A minibinder against the bacterial ribonuclease VapC

The site on the bacterial ribonuclease VapC posed a problem of mixed chemistry. Aromatic and aliphatic side chains lay among charged ones, with aspartates on one flank and arginines on the other, so a binder had to cover nonpolar surface while accommodating charges of both signs.

Target sequence: MIVVDTSVWIDWFQNKSTPQVTTLDDIGDLTDVLIGDIILLEILQGERSDKLAAAIHSRLKRFGFVPMLTPELAVKAAANYRKLRGLGKTVRKTADLIIGTYCIEHGHKLLQNDRDFQPMADHLGLQLA

Starting binder sequence: LKGYVIRLDRYEFTIMINKFHLNEAIERGEGNSAYGRMLRAEIAILEAEAAETERIIARLRAQ

Folding the sequences together gives this model.
Amino acid sequence: MIVVDTSVWIDWFQNKSTPQVTTLDDIGDLTDVLIGDIILLEILQGERSDKLAAAIHSRLKRFGFVPMLTPELAVKAAANYRKLRGLGKTVRKTADLIIGTYCIEHGHKLLQNDRDFQPMADHLGLQLA
Amino acid sequence: LKGYVIRLDRYEFTIMINKFHLNEAIERGEGNSAYGRMLRAEIAILEAEAAETERIIARLRAQ
């Protein structure tokens, strides 16, 4: 499965021409695309209008929604943070730490345009799309 | 169908968002401003792209 990060969704909505938008368009099966609940939160919190946020939410239902954060995943994400810190690396955003850890634990690829994920790819086995 | 189905979704999604912003501009009395005209032009282009993409998908599925 492929998890698509918030920054790629925003560029996709804005009809931007980026390599990541092209990669998303080229996924042949909608059912291979996952939207994590934390990613959905980030997409929708950026909208000022309740009406537009509801419309965006409704149309995103064509992709798969998954819950990302559980107590079990939180423990693993915290351990990953400590591992990176021991290597002199950090993931600055807690949401990115959770998203990256979710992808590692479920064997998913992450489609992203945010170098906050790079330490997890370099050191923790995060697969980038 | 690679490269067409999700691309069509992108066109339709962008059309929805641009129409929302156009309606807001109209409500502010800015529907005929430079911004309002830009949104109308973008919607027209995207609608043409979506229609062409739909025709391609239909042709591939008929094969």

The 63-residue binder met this surface mainly through its first helix. Each mutant carried one substitution and was compared with the incumbent, the best design up to that point. All structures and binding outcomes here were computational estimates, and none was measured.

E12Q left computed binding about the same. The binder's Glu12, in the first helix, had formed a salt bridge with the target's Arg59, and glutamine made a hydrogen bond to that arginine instead. A neutral partner apparently served about as well as a charged one. The starting design remained the incumbent.

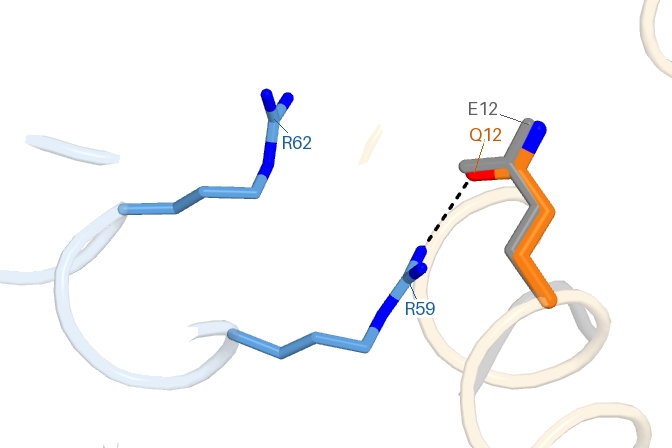
E12Q is shown with the target's Arg59 and Arg62; in the close-ups the old side chain is gray, the new one orange and target residues blue. The close-ups each come from a single predicted structure, whose polar contacts are dashed; only those that persist from model to model count as bonds in the text.

N18H also ranked about level with the incumbent and was not kept. Although position 18 lay in the binding helix, neither asparagine nor histidine made a consistent contact with the target, which probably explained the indifference.

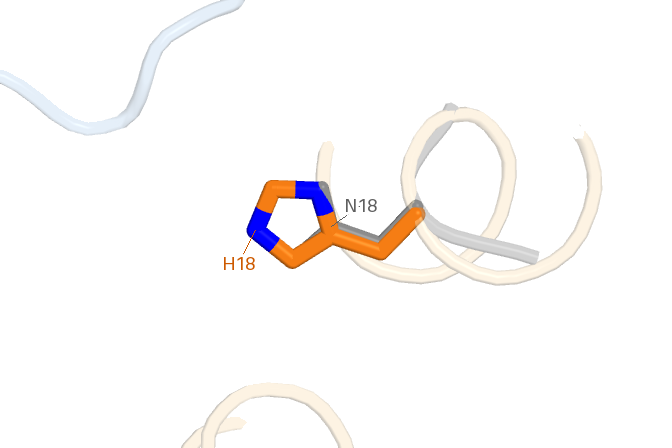
N18H is shown with no target residue near enough to draw.

G3A was predicted to bind worse and was set aside. The binder's Gly3, in the loop before the first helix, had only grazed the target's Asp25 and Asp26, and alanine brushed these and Gly28. The binder's Ile6 traded contact with the target's Ile27 for Gly28, while its Asp9 gained a salt bridge to the target's Arg59. These mixed changes did not clearly explain the loss, though glycine may have allowed a backbone shape that suited the loop.

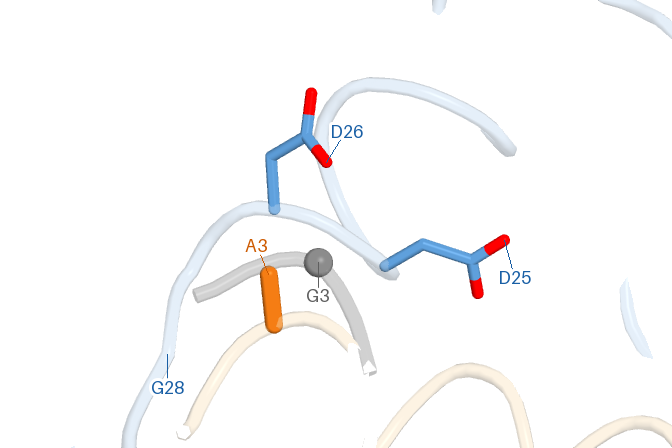
G3A is shown with the target's Asp25, Asp26 and Gly28.

With D9E, computed binding went up, and the mutant became the incumbent. The binder's Asp9 had rested against the target's Trp12 and Arg62, forming a salt bridge with the latter. Glutamate kept these contacts and bridged to Arg59 as well. Its extra methylene plausibly placed the carboxylate better between the arginines, although a similar bridge in G3A had not been enough to improve that mutant.

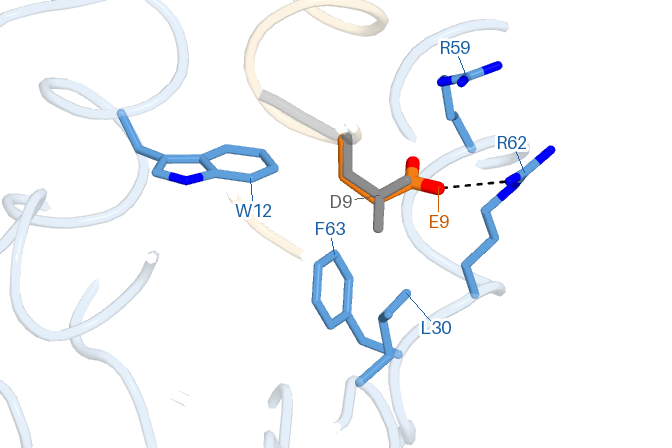
D9E is shown with the target's Trp12, Leu30, Arg59, Arg62 and Phe63.

I6K came out far behind in the prediction and was dropped. The binder's Ile6 had nestled among the target's Trp12, Leu24, Asp25, Ile27, Leu30 and Phe63. Lysine made a hydrogen bond to the backbone of Ile27 but lost both aromatic neighbors. The target's Asp25 also lost its backbone hydrogen bond with the binder's Gly3 and its contact with the binder's Arg7. A flexible, charged side chain seemed a poor filling for this largely nonpolar pocket.

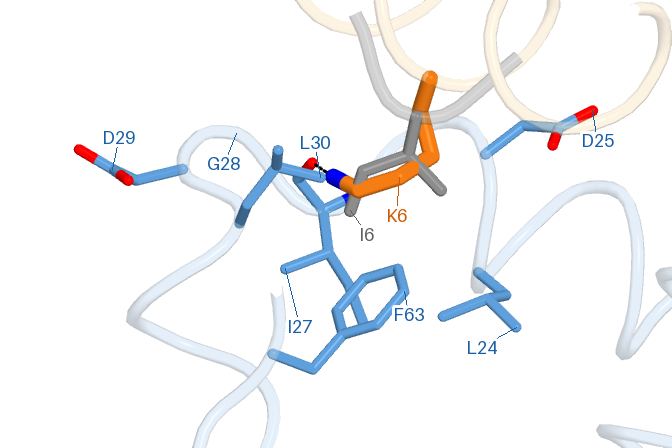
I6K is shown with the target's Leu24, Asp25, Ile27, Gly28, Asp29, Leu30 and Phe63.

F13L made little difference to predicted binding, and the incumbent stood. The binder's Phe13, midway along the interface helix, had touched the target's Trp12, Phe13, Ile56, Arg59 and Leu60. Leucine gave up Ile56 and Leu60, while the binder's Ile17 gained contact with the target's Leu52 and Ile56. The ring appeared dispensable, perhaps because a neighbor could take over some of its packing.

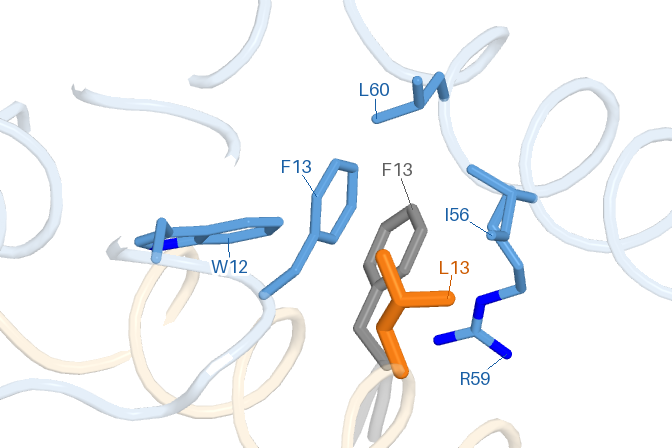
F13L is shown with the target's Trp12, Phe13, Ile56, Arg59 and Leu60.

F13W ranked far worse and was discarded. Tryptophan touched the same target residues as phenylalanine, so the contacts alone did not account for the loss. One possibility was that the larger indole crowded the space between the binder's helix and the target.

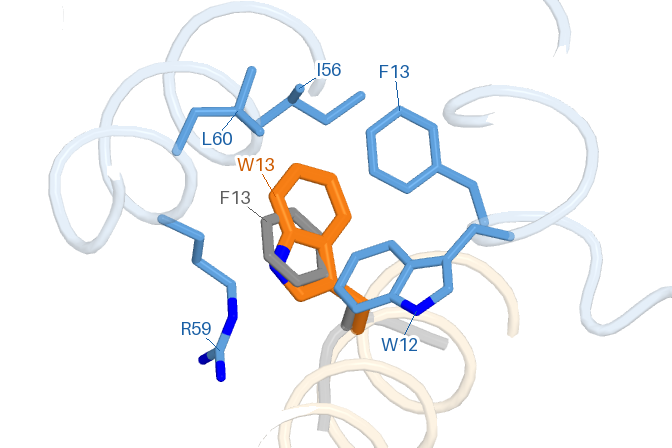
F13W is shown with the target's Trp12, Phe13, Ile56, Arg59 and Leu60.

E12Q, now made on the incumbent carrying Glu9, again left predicted binding essentially unchanged and was not adopted. This time the salt bridge to the target's Arg59 gave way to only a glancing contact. The result suggested that the binder's Glu12 contributed little, even though it formed an ion pair.

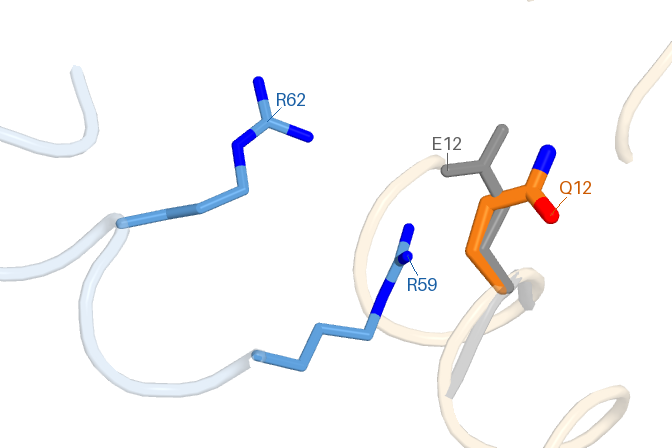
E12Q is shown with the target's Arg59 and Arg62.

With R10E, computed binding went down sharply, and the incumbent was retained. The binder's Arg10 had lain against the target's Trp12 and Val21, donated a hydrogen bond to Asn15 and formed a salt bridge with Asp25. The mutant could not be placed reliably on the target, so its contacts were unknown. Glutamate would presumably have forfeited the guanidinium's polar interactions and brought a like charge near Asp25.

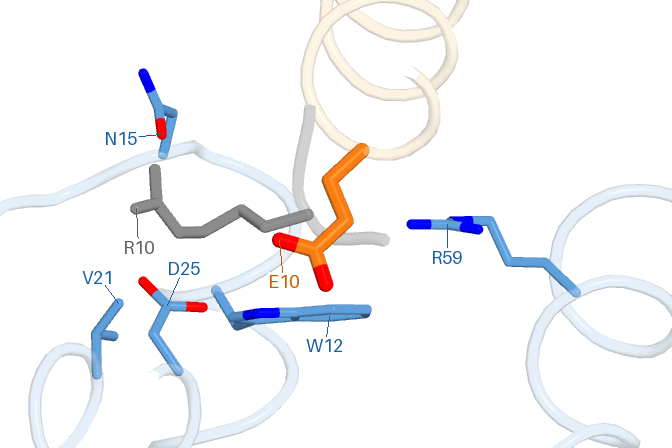
R10E is shown with the target's Trp12, Asn15, Val21, Asp25 and Arg59.

K2N came out about even in the prediction and was not kept. The binder's Lys2, in the opening loop, had leaned on the target's Asp26, whereas asparagine only skimmed Asp26 and Gly28. The lysine's charge and contact seemed to matter little at this edge of the interface.

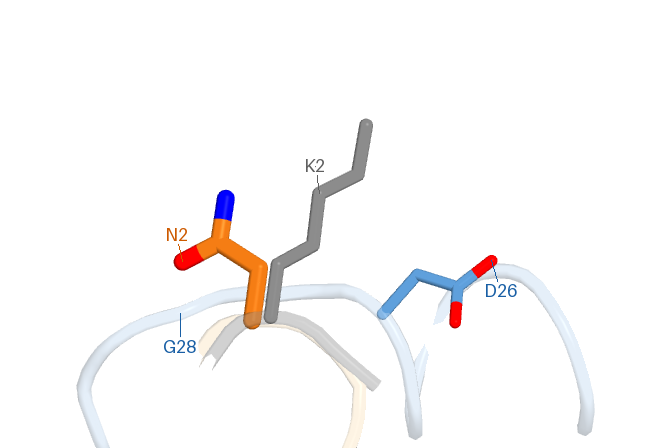
K2N is shown with the target's Asp26 and Gly28.

K2Q likewise ranked about the same, leaving lysine in place. Glutamine contacted the target's Asp26 and Gly28 and made a hydrogen bond to the Asp26 backbone, but the binder's Gly3 lost its backbone hydrogen bond with the target's Asp25. The gain and loss may have canceled, or this loop position may simply have been tolerant.

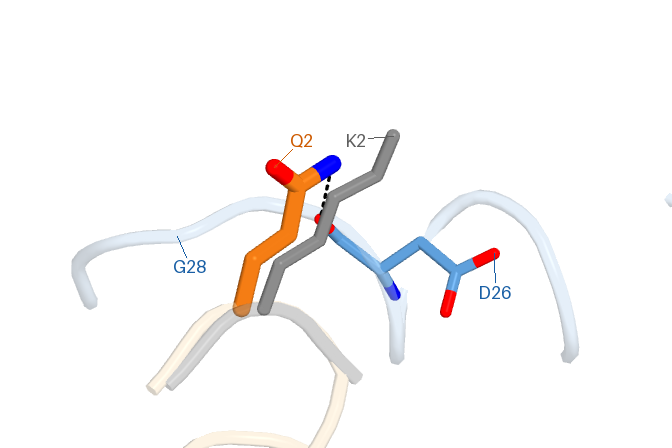
K2Q is shown with the target's Asp26 and Gly28.

F13S was predicted to bind better and became the incumbent, with Glu9 retained. Of the target residues the old ring had touched, serine kept only Phe13. Elsewhere, the binder's Glu9 gained contact with the target's Phe63, its Thr14 with Asn15, and its Ile17 with Ile56. Removing bulk may have let the helix settle more favorably against the target. That reading fitted the large penalty for tryptophan and, if leucine relieved too little crowding to repay its lost contacts, the neutral result for F13L.

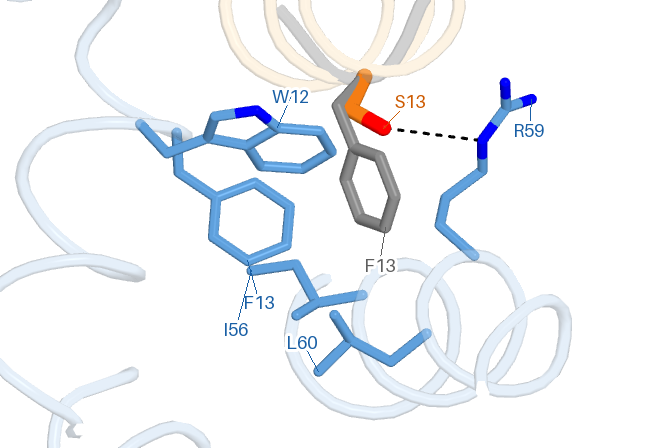
F13S is shown with the target's Trp12, Phe13, Ile56, Arg59 and Leu60.

For R10M, predicted binding was much weaker, and the binder kept Arg10. As with glutamate, no trustworthy model of the complex emerged. Methionine offered a long nonpolar chain but could not reproduce the hydrogen bond to the target's Asn15 or the salt bridge to its Asp25. Because a neutral replacement also fared badly, charge repulsion was unlikely to be the whole explanation for R10E; the guanidinium itself appeared to matter.

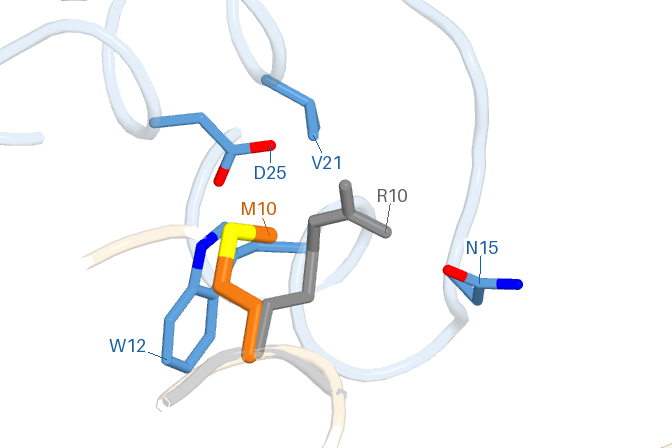
R10M is shown laid onto the earlier design's pose, with the target's Trp12, Asn15, Val21 and Asp25.

I6F ranked far worse and was not carried forward. Phenylalanine kept all of isoleucine's target neighbors and added Gly28, Asp29 and Val33. However, the binder's Val5 lost contact with the target's Leu30, its Arg7 with Asp25, and its Glu9 with Phe63. The ring may have gained its wider reach by displacing the surrounding helix. Together with I6K, this suggested that the pocket selected for shape as well as nonpolar character.

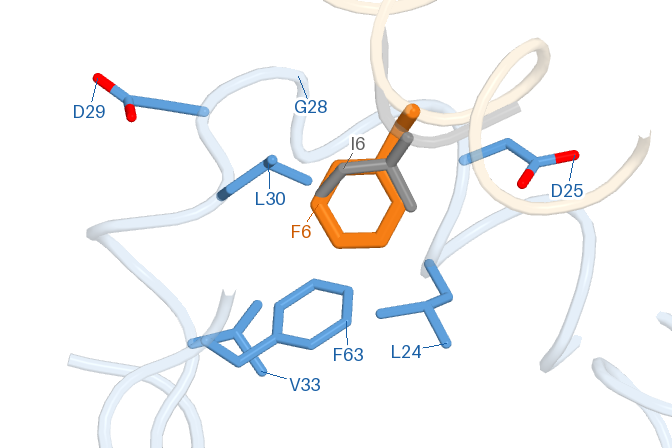
I6F is shown with the target's Leu24, Asp25, Gly28, Asp29, Leu30, Val33 and Phe63.

A44E left computed binding about where it was, and the incumbent stayed. Position 44 lay in the binder's second helix, where neither alanine nor glutamate maintained contact with the target. The added charge presumably had nothing there to engage.

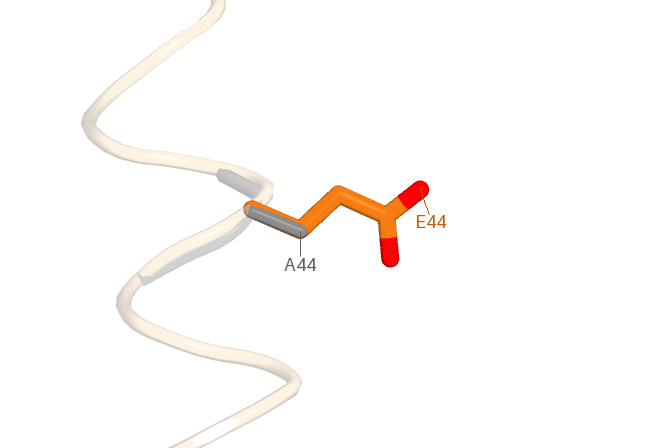
A44E is shown with no target residue within drawing range.

T14V came out ahead in the prediction and became the incumbent. The binder's Thr14 had made a hydrogen bond to the backbone of the target's Phe13 and touched Asn15. Valine, similar in shape but with a methyl in place of the hydroxyl, lost the hydrogen bond and lay against both residues. Nonpolar contact beside the aromatic residue was apparently worth more than a hydrogen bond that required stripping water from a hydroxyl.

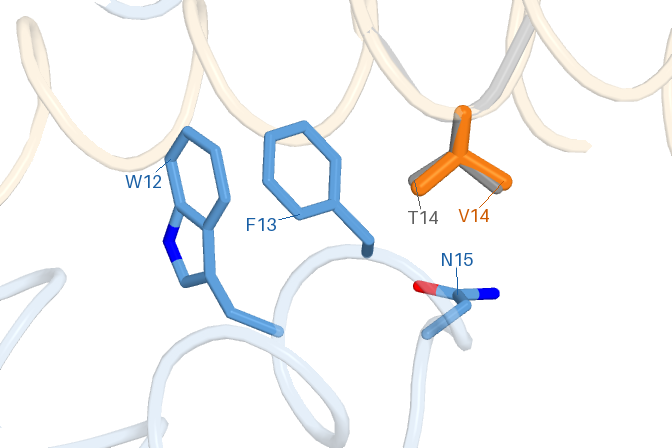
T14V is shown with the target's Trp12, Phe13 and Asn15.

The best design overall combined D9E, F13S and T14V. It ranked far better than the starting binder, and its interface was predicted with confidence.

Final binder sequence: LKGYVIRLERYESVIMINKFHLNEAIERGEGNSAYGRMLRAEIAILEAEAAETERIIARLRAQ

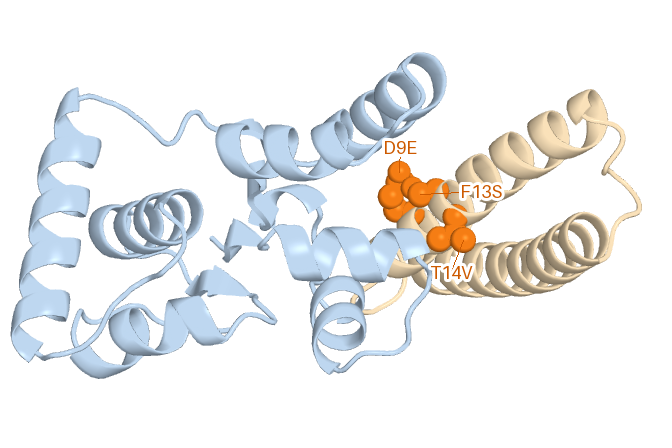
The whole final complex is shown with the target pale blue, the binder pale orange and the side chains that differ from the start as orange spheres.

For this target, the predictions favored a helix anchored by the binder's Ile6 and Arg10. Position 6 called for a compact, branched hydrocarbon in the pocket lined by the target's Trp12, Leu24, Ile27, Leu30 and Phe63, and position 10 for a guanidinium reaching the target's Asn15 and Asp25. Position 9 did better with glutamate, long enough to engage the target's Arg59 and Arg62. Beside the target's Phe13, the preferred pair was a small serine at binder position 13 and a nonpolar valine at 14. The binder's Val5, Arg7, Met16, Ile17 and Phe20 added contacts but were never varied, so their preferences remained unknown.

The predictions disfavored lysine or an aromatic ring at binder position 6, removal of Arg10, extra bulk at 13 and alanine in place of Gly3, while positions 2, 12, 18 and 44 tolerated the substitutions tried. Across the site, a side chain's fit with its neighbors appeared to be a better guide than how much of the target it touched.